The target is UPF0235 protein BWY60_00934, from unclassified Actinomycetota.

Target sequence: MEVEKIKLSIRPGAAENSVEGFFGDRIKIRIKARPEKGKANKELIAFISEKTGIPKKDIEIISGKTSNLKEIRVIKNSSASICSMLIACCNVVPDGLVPDKSLKR

Starting nanobody, numbered sequentially along its chain: QVQLVESGGGLAQAGGSLRLSCAASGRTSGIIAMAWFRQPPGKEREFVAAGDWSDGGTYYADSVKGRFTISRDNAKNTVYLQMNSLKPEDTAVYYCAAAKYDDVDPNLVTFYWGQGTQVTVSS

Predicted structure:
């Protein structure tokens, strides 16, 4: 079991979840949940779990629970970095989340 | 501190090729991934390709798969982007990025960016 911590910049209220790239030392993520406390955090954990295959219980927001600037801790059993998996999600539309073919890459 | 320097940009004809380089210097131990992003005129920065140093995995945006290849030179902490079959839509400023474990907190991933190199593809 290895631990990886990643800094994120979160924009809630988006039309869909996506990894948008970087903001400084943070991975920039759009989250479709409203910005109300708890809803965006729950959706963020679910999104990361979906993209990385890491169970939700192994993903924890350890800083910034009430802020758009967050830090997460991930417990993993793979040598691949979670950071690389999230970076690779840029310009990729998640399975089952694209009902409209007009979305661009 | 890590410094990233891109090179190899320039002007190409549609259907042509360019090879970009990104050299990492400074405190390069702990780099776990390097990536290319691009910013087309009037658009937001978008992902192009990434290499994972931990398992050798490579990743590509759908728009460049089969045309672009990311590779690295382990001895030099240098990543390359071979761009073949160039299209006018590939015109952008190309940025190199590196993900690195922090020197103080070795579980924390931090990111570094280069200054960018212009690629222009004429029709």
């Amino acid at each position: 079991m290895e631990v990886e911590k990643i800094k994120l910049s979160i924009r809630p209220g988006a039309a869909e979840n996506s990894v948008e790239g970087f903001f400084g030392d943070r991975i920039k993520i759009r989250i479709k949940a409203r910005p109300e406390k708890g809803k965006a955090n729950k959706e963020l954990i679910a999104f990361i779990s979906e993209k990385t295959g890491i169970p939700k219980k192994d993903i924890e927001i350890i800083s910034g629970k009430t802020s758009n600037l967050k830090e997460i801790r991930v417990i993993k059993n793979s040598s691949a970095s979670i950071c690389s998996m999230l970076i690779a999600c840029c310009n990729v539309v998640p399975d089952g989340l694209v009902p409209d073919k007009s979305l661009k890459r | 501190q890590v410094q990233l320097v891109e090179s190899g940009g320039g002007l190409a004809q549609a259907g042509g090729s360019l090879r970009l380089s990104c050299a990492a210097s400074g405190r390069t131990s702990g780099i776990i991934a390097m990536a290319w992003f691009r910013q087309p005129p009037g658009k937001e920065r978008e992902f192009v390709a990434a290499g994972d140093w931990s398992d050798g995995g490579t990743y590509y945006a759908d728009s460049v798969k089969g045309r672009f290849t990311i590779s690295r030179d382990n001895a030099k902490n240098t990543v390359y982007l071979q761009m073949n079959s160039l299209k006018p839509e590939d015109t952008a400023v190309y940025y190199c990025a590196a993900a690195k474990y922090d020197d103080v907190d070795p579980n924390l991933v931090t990111f570094y960016w280069g200054q960018g190199t212009q690629v222009t593809v004429s029709s």

All structures and binding effects here are computed, and it would take experiments to confirm them.

We begin with N107Q in the binder's CDR3. N107 rests against V3 and K5 on a target strand and forms a backbone hydrogen bond with K5. The modelled interface improves greatly, making this variant the incumbent. Glutamine keeps the same contacts, but the pose shifts, and binder D52 and S54 in CDR2 gain hydrogen bonds to target S81. The longer side chain may let the whole nanobody settle more favorably.

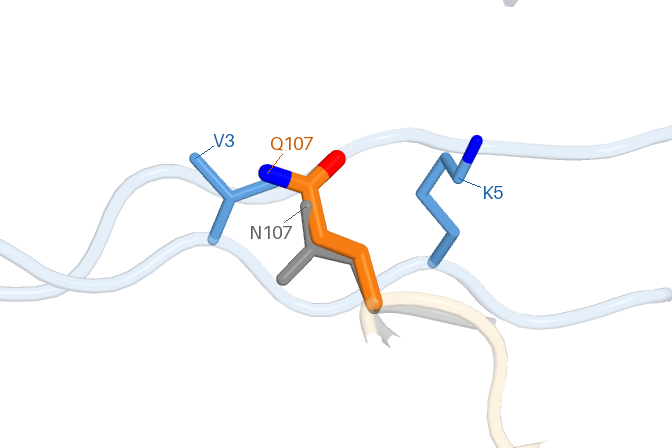
N107Q beside target V3 and K5, with the old side chain gray, the new one orange and target residues blue. These views use one predicted model apiece and draw its polar contacts as dashes; the discussion ignores those that don't recur across predictions.

At the same position, Q107F replaces the glutamine lying against target V3 and K5 with an aromatic ring. The predicted effect is neutral, so glutamine stays. Phenylalanine preserves both contacts and the backbone bond, suggesting that the amide itself is dispensable.

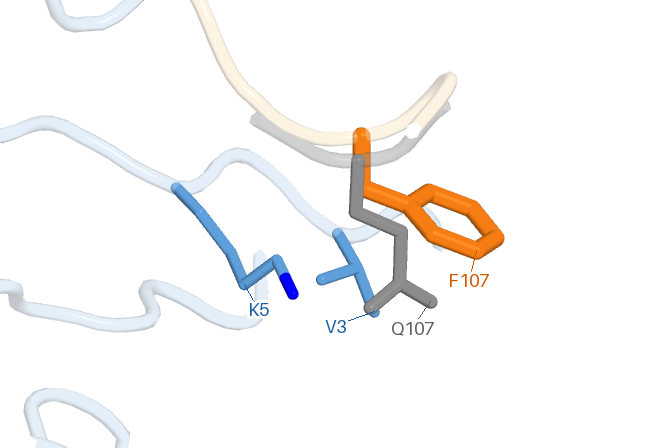
Q107F with target V3 and K5.

In CDR1, I32T changes an isoleucine that leans on C83 in the target's helix. This is predicted to destabilize the complex severely. Threonine only grazes target S81 and S84, and binder D52 loses a hydrogen bond to S81. A smaller, more polar side chain probably supports this pose less well.

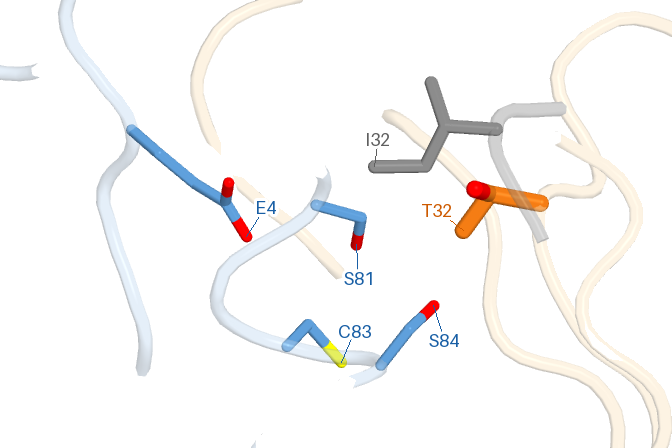
I32T with target E4, S81, C83 and S84.

G57W adds a large ring in CDR2, where the glycine has no lasting contact with the target. The variant comes out behind in the prediction. Tryptophan finds no steady partner either, while the pose moves and binder D52 and S54 lose hydrogen bonds to target S81. The bulk seems to disturb the loop without offering anything in return.

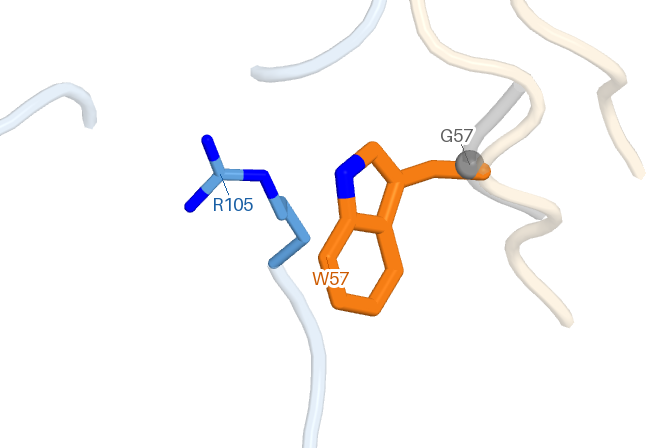
G57W with target R105.

Nearby in CDR2, Y59W enlarges a tyrosine that covers S84 and A88 on the target helix. The modelled interface deteriorates sharply. Tryptophan reaches A88 but not S84, and binder framework residues F37 and F47 lose contact with target I87 and A88, respectively. The wider ring may prevent the neighboring side chains from seating against the helix.

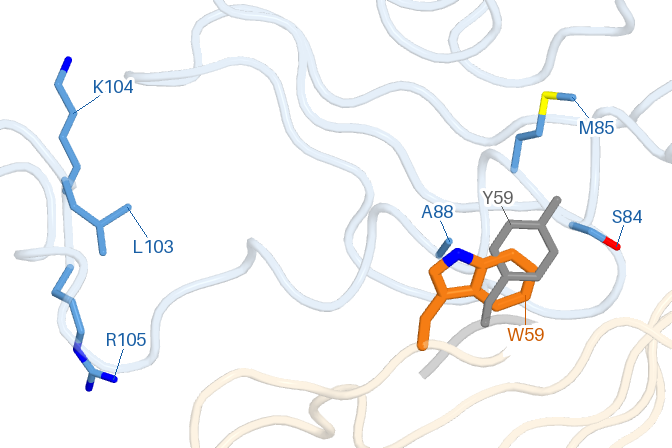
Y59W with target S84, M85, A88, L103, K104 and R105.

Back in CDR3, L108F alters a leucine that lies against target K5 and K7. The predicted effect is strongly negative. No reliable pose emerges, so we have no new contacts to interpret. A rigid ring may fit poorly beside the lysines, though that is conjecture.

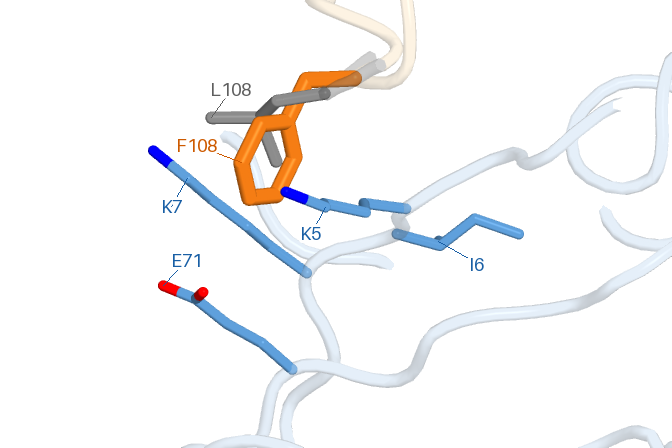
L108F with target K5, I6, K7 and E71.

T58W replaces a CDR2 threonine that makes no consistent target contact. This variant falls far behind in the prediction. Tryptophan merely brushes target R105, while binder I32 loses target C83, binder F37 loses target C90, and binder D52 loses a hydrogen bond to target S81. Accommodating the ring apparently costs more than its glancing contact supplies.

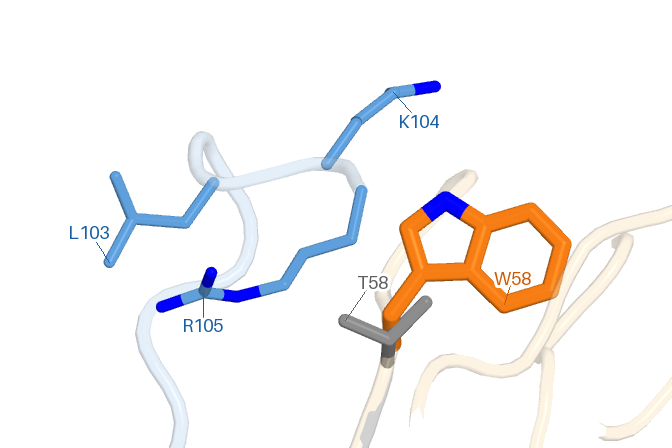
T58W with target L103, K104 and R105, the old binder superimposed on the new pose.

The next variant combines I32V and D52T. In the incumbent, I32 touches target C83, while D52 sits against target S84 and hydrogen-bonds to both the side chain and backbone of S81. The pair is predicted to be highly damaging. In a shifted pose, V32 touches S81 instead of C83, and T52 still meets S84 but makes neither hydrogen bond. Losing the carboxylate is a plausible cause, but we cannot separate the two mutations.

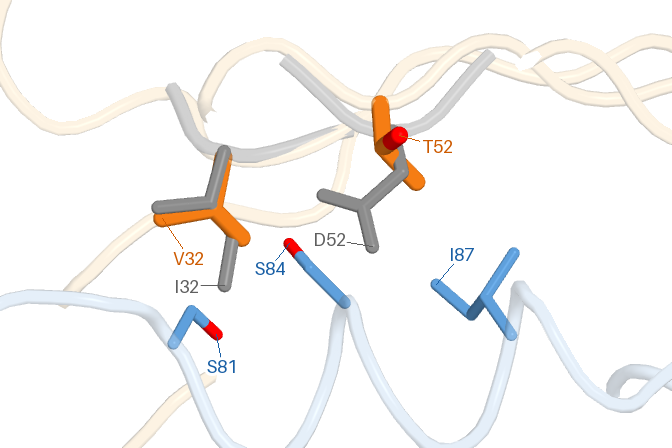
D52T and I32V with target S81, S84 and I87, the old binder overlaid on the new pose.

V109S changes a CDR3 valine that contacts target E4 and C83 and pairs its backbone with K5. The prediction is a major destabilization of the complex, and the pose becomes too uncertain to read. Valine favors an extended backbone and supplies nonpolar surface between the target's strand and helix. Serine probably does both jobs less well.

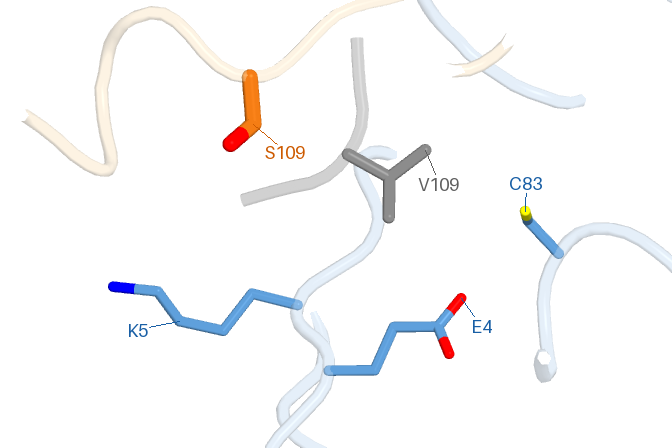
V109S with target E4, K5 and C83, the variant placed on the earlier design's pose.

D105G removes a CDR3 aspartate that forms a salt bridge with target K5 but also lies near the like-charged target E71. The modelled interface deteriorates badly, with no dependable pose. Any relief from repulsion is probably outweighed by the lost salt bridge, and glycine may also loosen the loop.

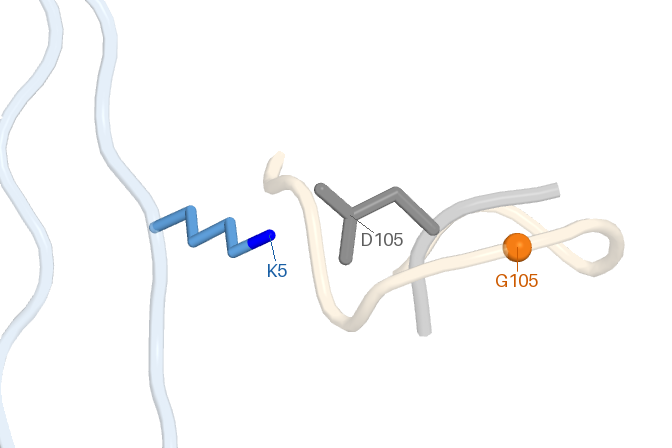
D105G with target K5.

Now take D55S together with D103E. D55 in CDR2 touches target A80, whereas D103 in CDR3 has no stable target contact. This variant comes out ahead in the prediction and becomes the incumbent, carrying both mutations forward with Q107. S55 still touches A80, and E103 remains unengaged. Binder S54 gives up a hydrogen bond to target S81 and gains contact and a backbone hydrogen bond with target S79. That adjustment may explain the gain, though neither mutation can be credited alone.

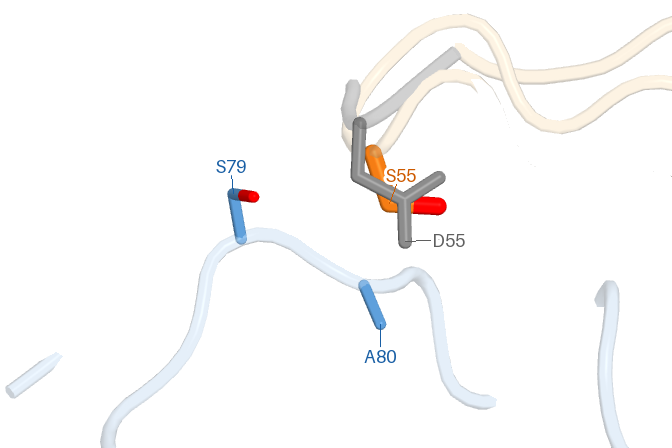
D55S with target S79 and A80.

D105Y puts an aromatic side chain in place of the aspartate that pairs with target K5 near E71. The predicted effect is negative, and large. Tyrosine holds no steady contact, the pose shifts, and binder D52 loses a hydrogen bond to target S81. Since both glycine and tyrosine fare poorly, the missing charge is a likely common cause.

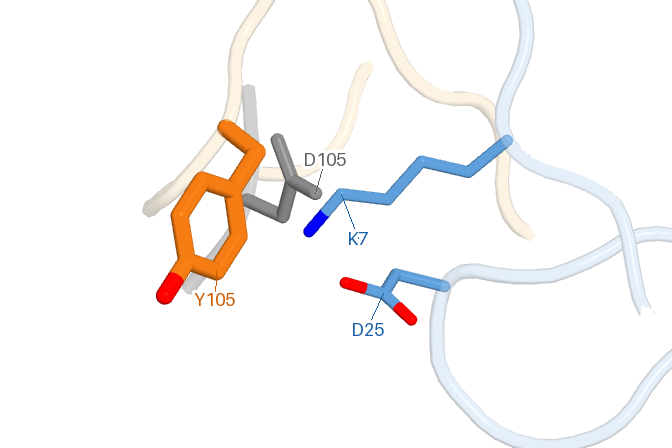
D105Y with target K7 and D25, the old binder aligned to the new pose.

Q107F returns on the updated incumbent, where glutamine still lies along target V3 and K5. Again it is predicted to be tolerated, with no real gain, and Q107 remains. The contacts and backbone bond persist. This position seems to accept quite different side chains larger than the original asparagine.

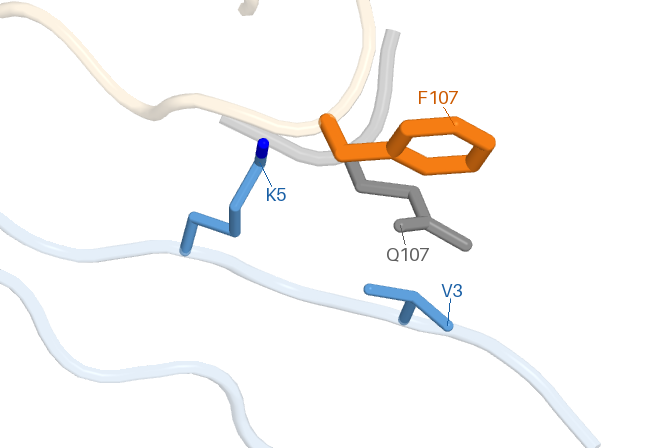
Q107F alongside target V3 and K5.

D105E lengthens the acidic side chain that bridges to target K5 and sits close to E71. The variant comes out level in the prediction, so aspartate is retained. Glutamate keeps the salt bridge and packs against K5, still near E71, and binder P106 gains a backbone hydrogen bond to K5. Charge appears to matter more here than exact length.

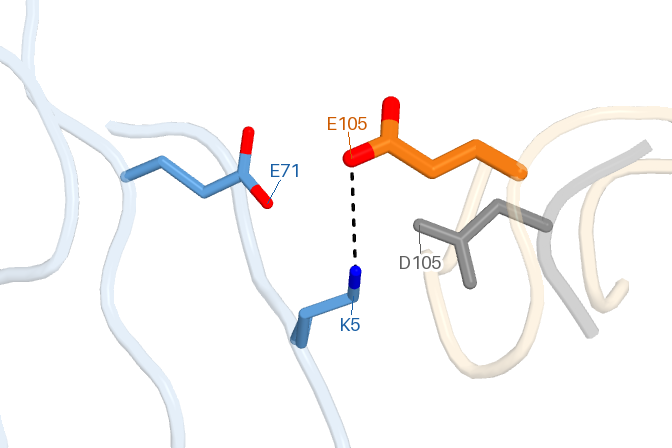
D105E with target K5 and E71.

In CDR1, A33V enlarges an alanine that only skims target S81 and S84. This is predicted to stabilize the complex, and the variant becomes the incumbent. Valine contacts target F22, S84 and I87, probably filling a largely hydrophobic space between strand and helix. The pose adjusts: binder A50 gains target I87, and binder D52 hydrogen-bonds to target S84. Some contacts go, including binder I32 with target C83, so that particular pairing appears dispensable.

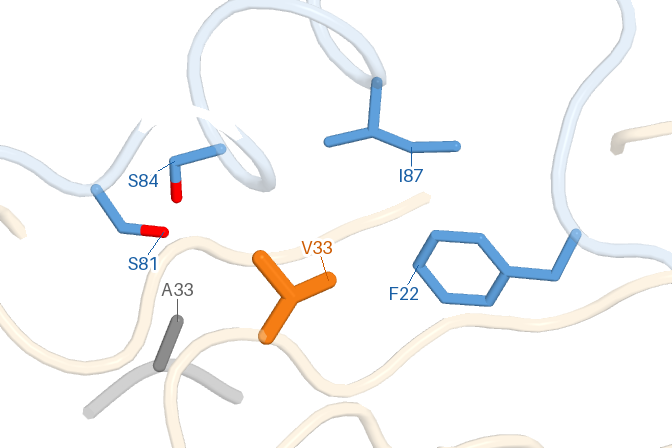
A33V with target F22, S81, S84 and I87.

D52Y replaces the CDR2 aspartate now hydrogen-bonded to target S84. The mutation is predicted to be very damaging, and no trustworthy pose is found. Tyrosine can form hydrogen bonds too, but it lacks the charge and is probably too long for the place a compact carboxylate occupies.

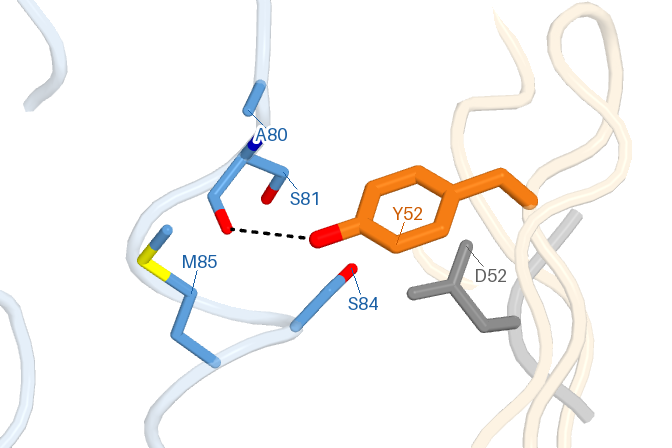
D52Y with target A80, S81, S84 and M85.

A50L enlarges a CDR2 alanine resting on target I87. The modelled interface deteriorates. Leucine reaches both S84 and I87, but the pose shifts, binder V33 loses target F22 and I87, and binder F37 loses target G21. Although other contacts form, leucine seems to compete with V33 for the same patch.

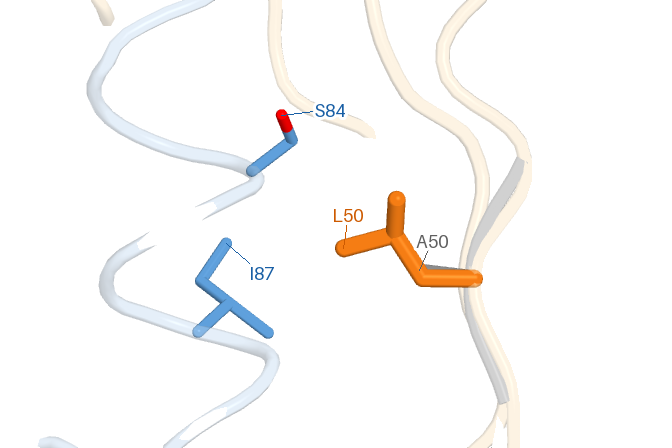
A50L with target S84 and I87, the old binder superimposed on the new pose.

A99G and L108S arrive together in CDR3, where A99 touches target F22 and L108 touches target K5. Their combined predicted effect is negative. G99 has no steady contact, while S108 stays against K5 and adds a hydrogen bond to target E71. The pose moves, and binder V33 again loses target F22 and I87. Thinner packing around F22 may outweigh the new bond, but each mutation's share is unknown.

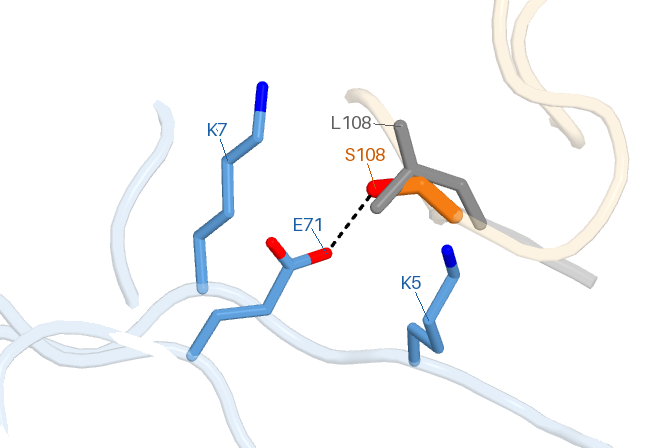
L108S with target K5, K7 and E71.

D52G is paired with F111A. Binder D52 hydrogen-bonds to target S84, and F111 in CDR3 nestles among target F22, D25, R26, I27 and C83. The variant lands far behind in the prediction and yields no credible pose. It removes both a polar anchor and a broad aromatic contact, and either loss, or both, could be responsible.

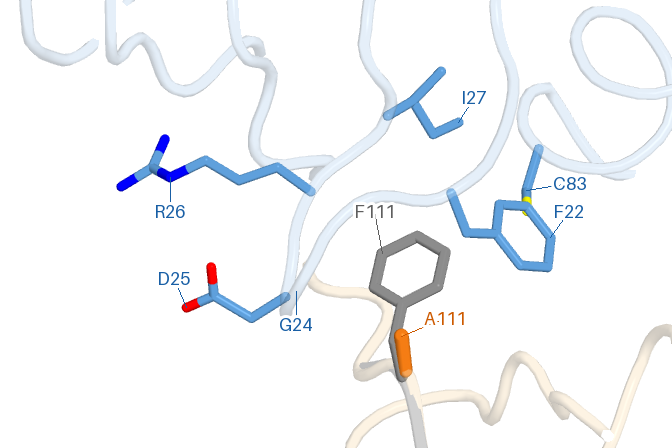
F111A with target F22, G24, D25, R26, I27 and C83, the variant overlaid on the earlier design's pose.

The best design overall is therefore the incumbent carrying A33V, D55S, D103E and N107Q. It comes out far ahead of the starting nanobody in the prediction, with a confidently modelled interface.

Its sequence is: QVQLVESGGGLAQAGGSLRLSCAASGRTSGIIVMAWFRQPPGKEREFVAAGDWSSGGTYYADSVKGRFTISRDNAKNTVYLQMNSLKPEDTAVYYCAAAKYDEVDPQLVTFYWGQGTQVTVSS

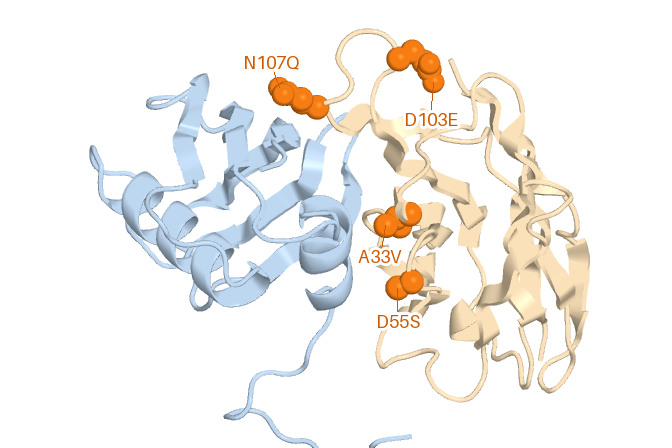
The whole final complex, with the target pale blue, the binder pale orange and the side chains that differ from the start as orange spheres.

So what does this target want from a binder? Along its strand from V3 to I6, the predictions favor a CDR3 that pairs its backbone with K5 through positions 107 and 109. They favor glutamine or phenylalanine at 107, leucine at 108, valine at 109, and an acidic side chain at 105 to meet K5.

Around target F22 and the helix from C83 to A88, they favor closely fitted hydrophobic packing, with valine at binder position 33, isoleucine at 32, alanine at 50 and tyrosine at 59. A compact aspartate at 52 supplies a hydrogen bond to target S84. Binder F37, F47, A99, F111 and W113 complete this surface in the model, although none was changed on its own. S55 and E103 are supported only as a pair.

The predictions argue against removing the charge at 105, putting small polar residues at 32 or 109, and adding bulk at 50, 52, 57, 58, 59 or 108. Extra size is favored where it seems to fill available space, as at 33, and disfavored where it appears to unseat contacts the binder already has.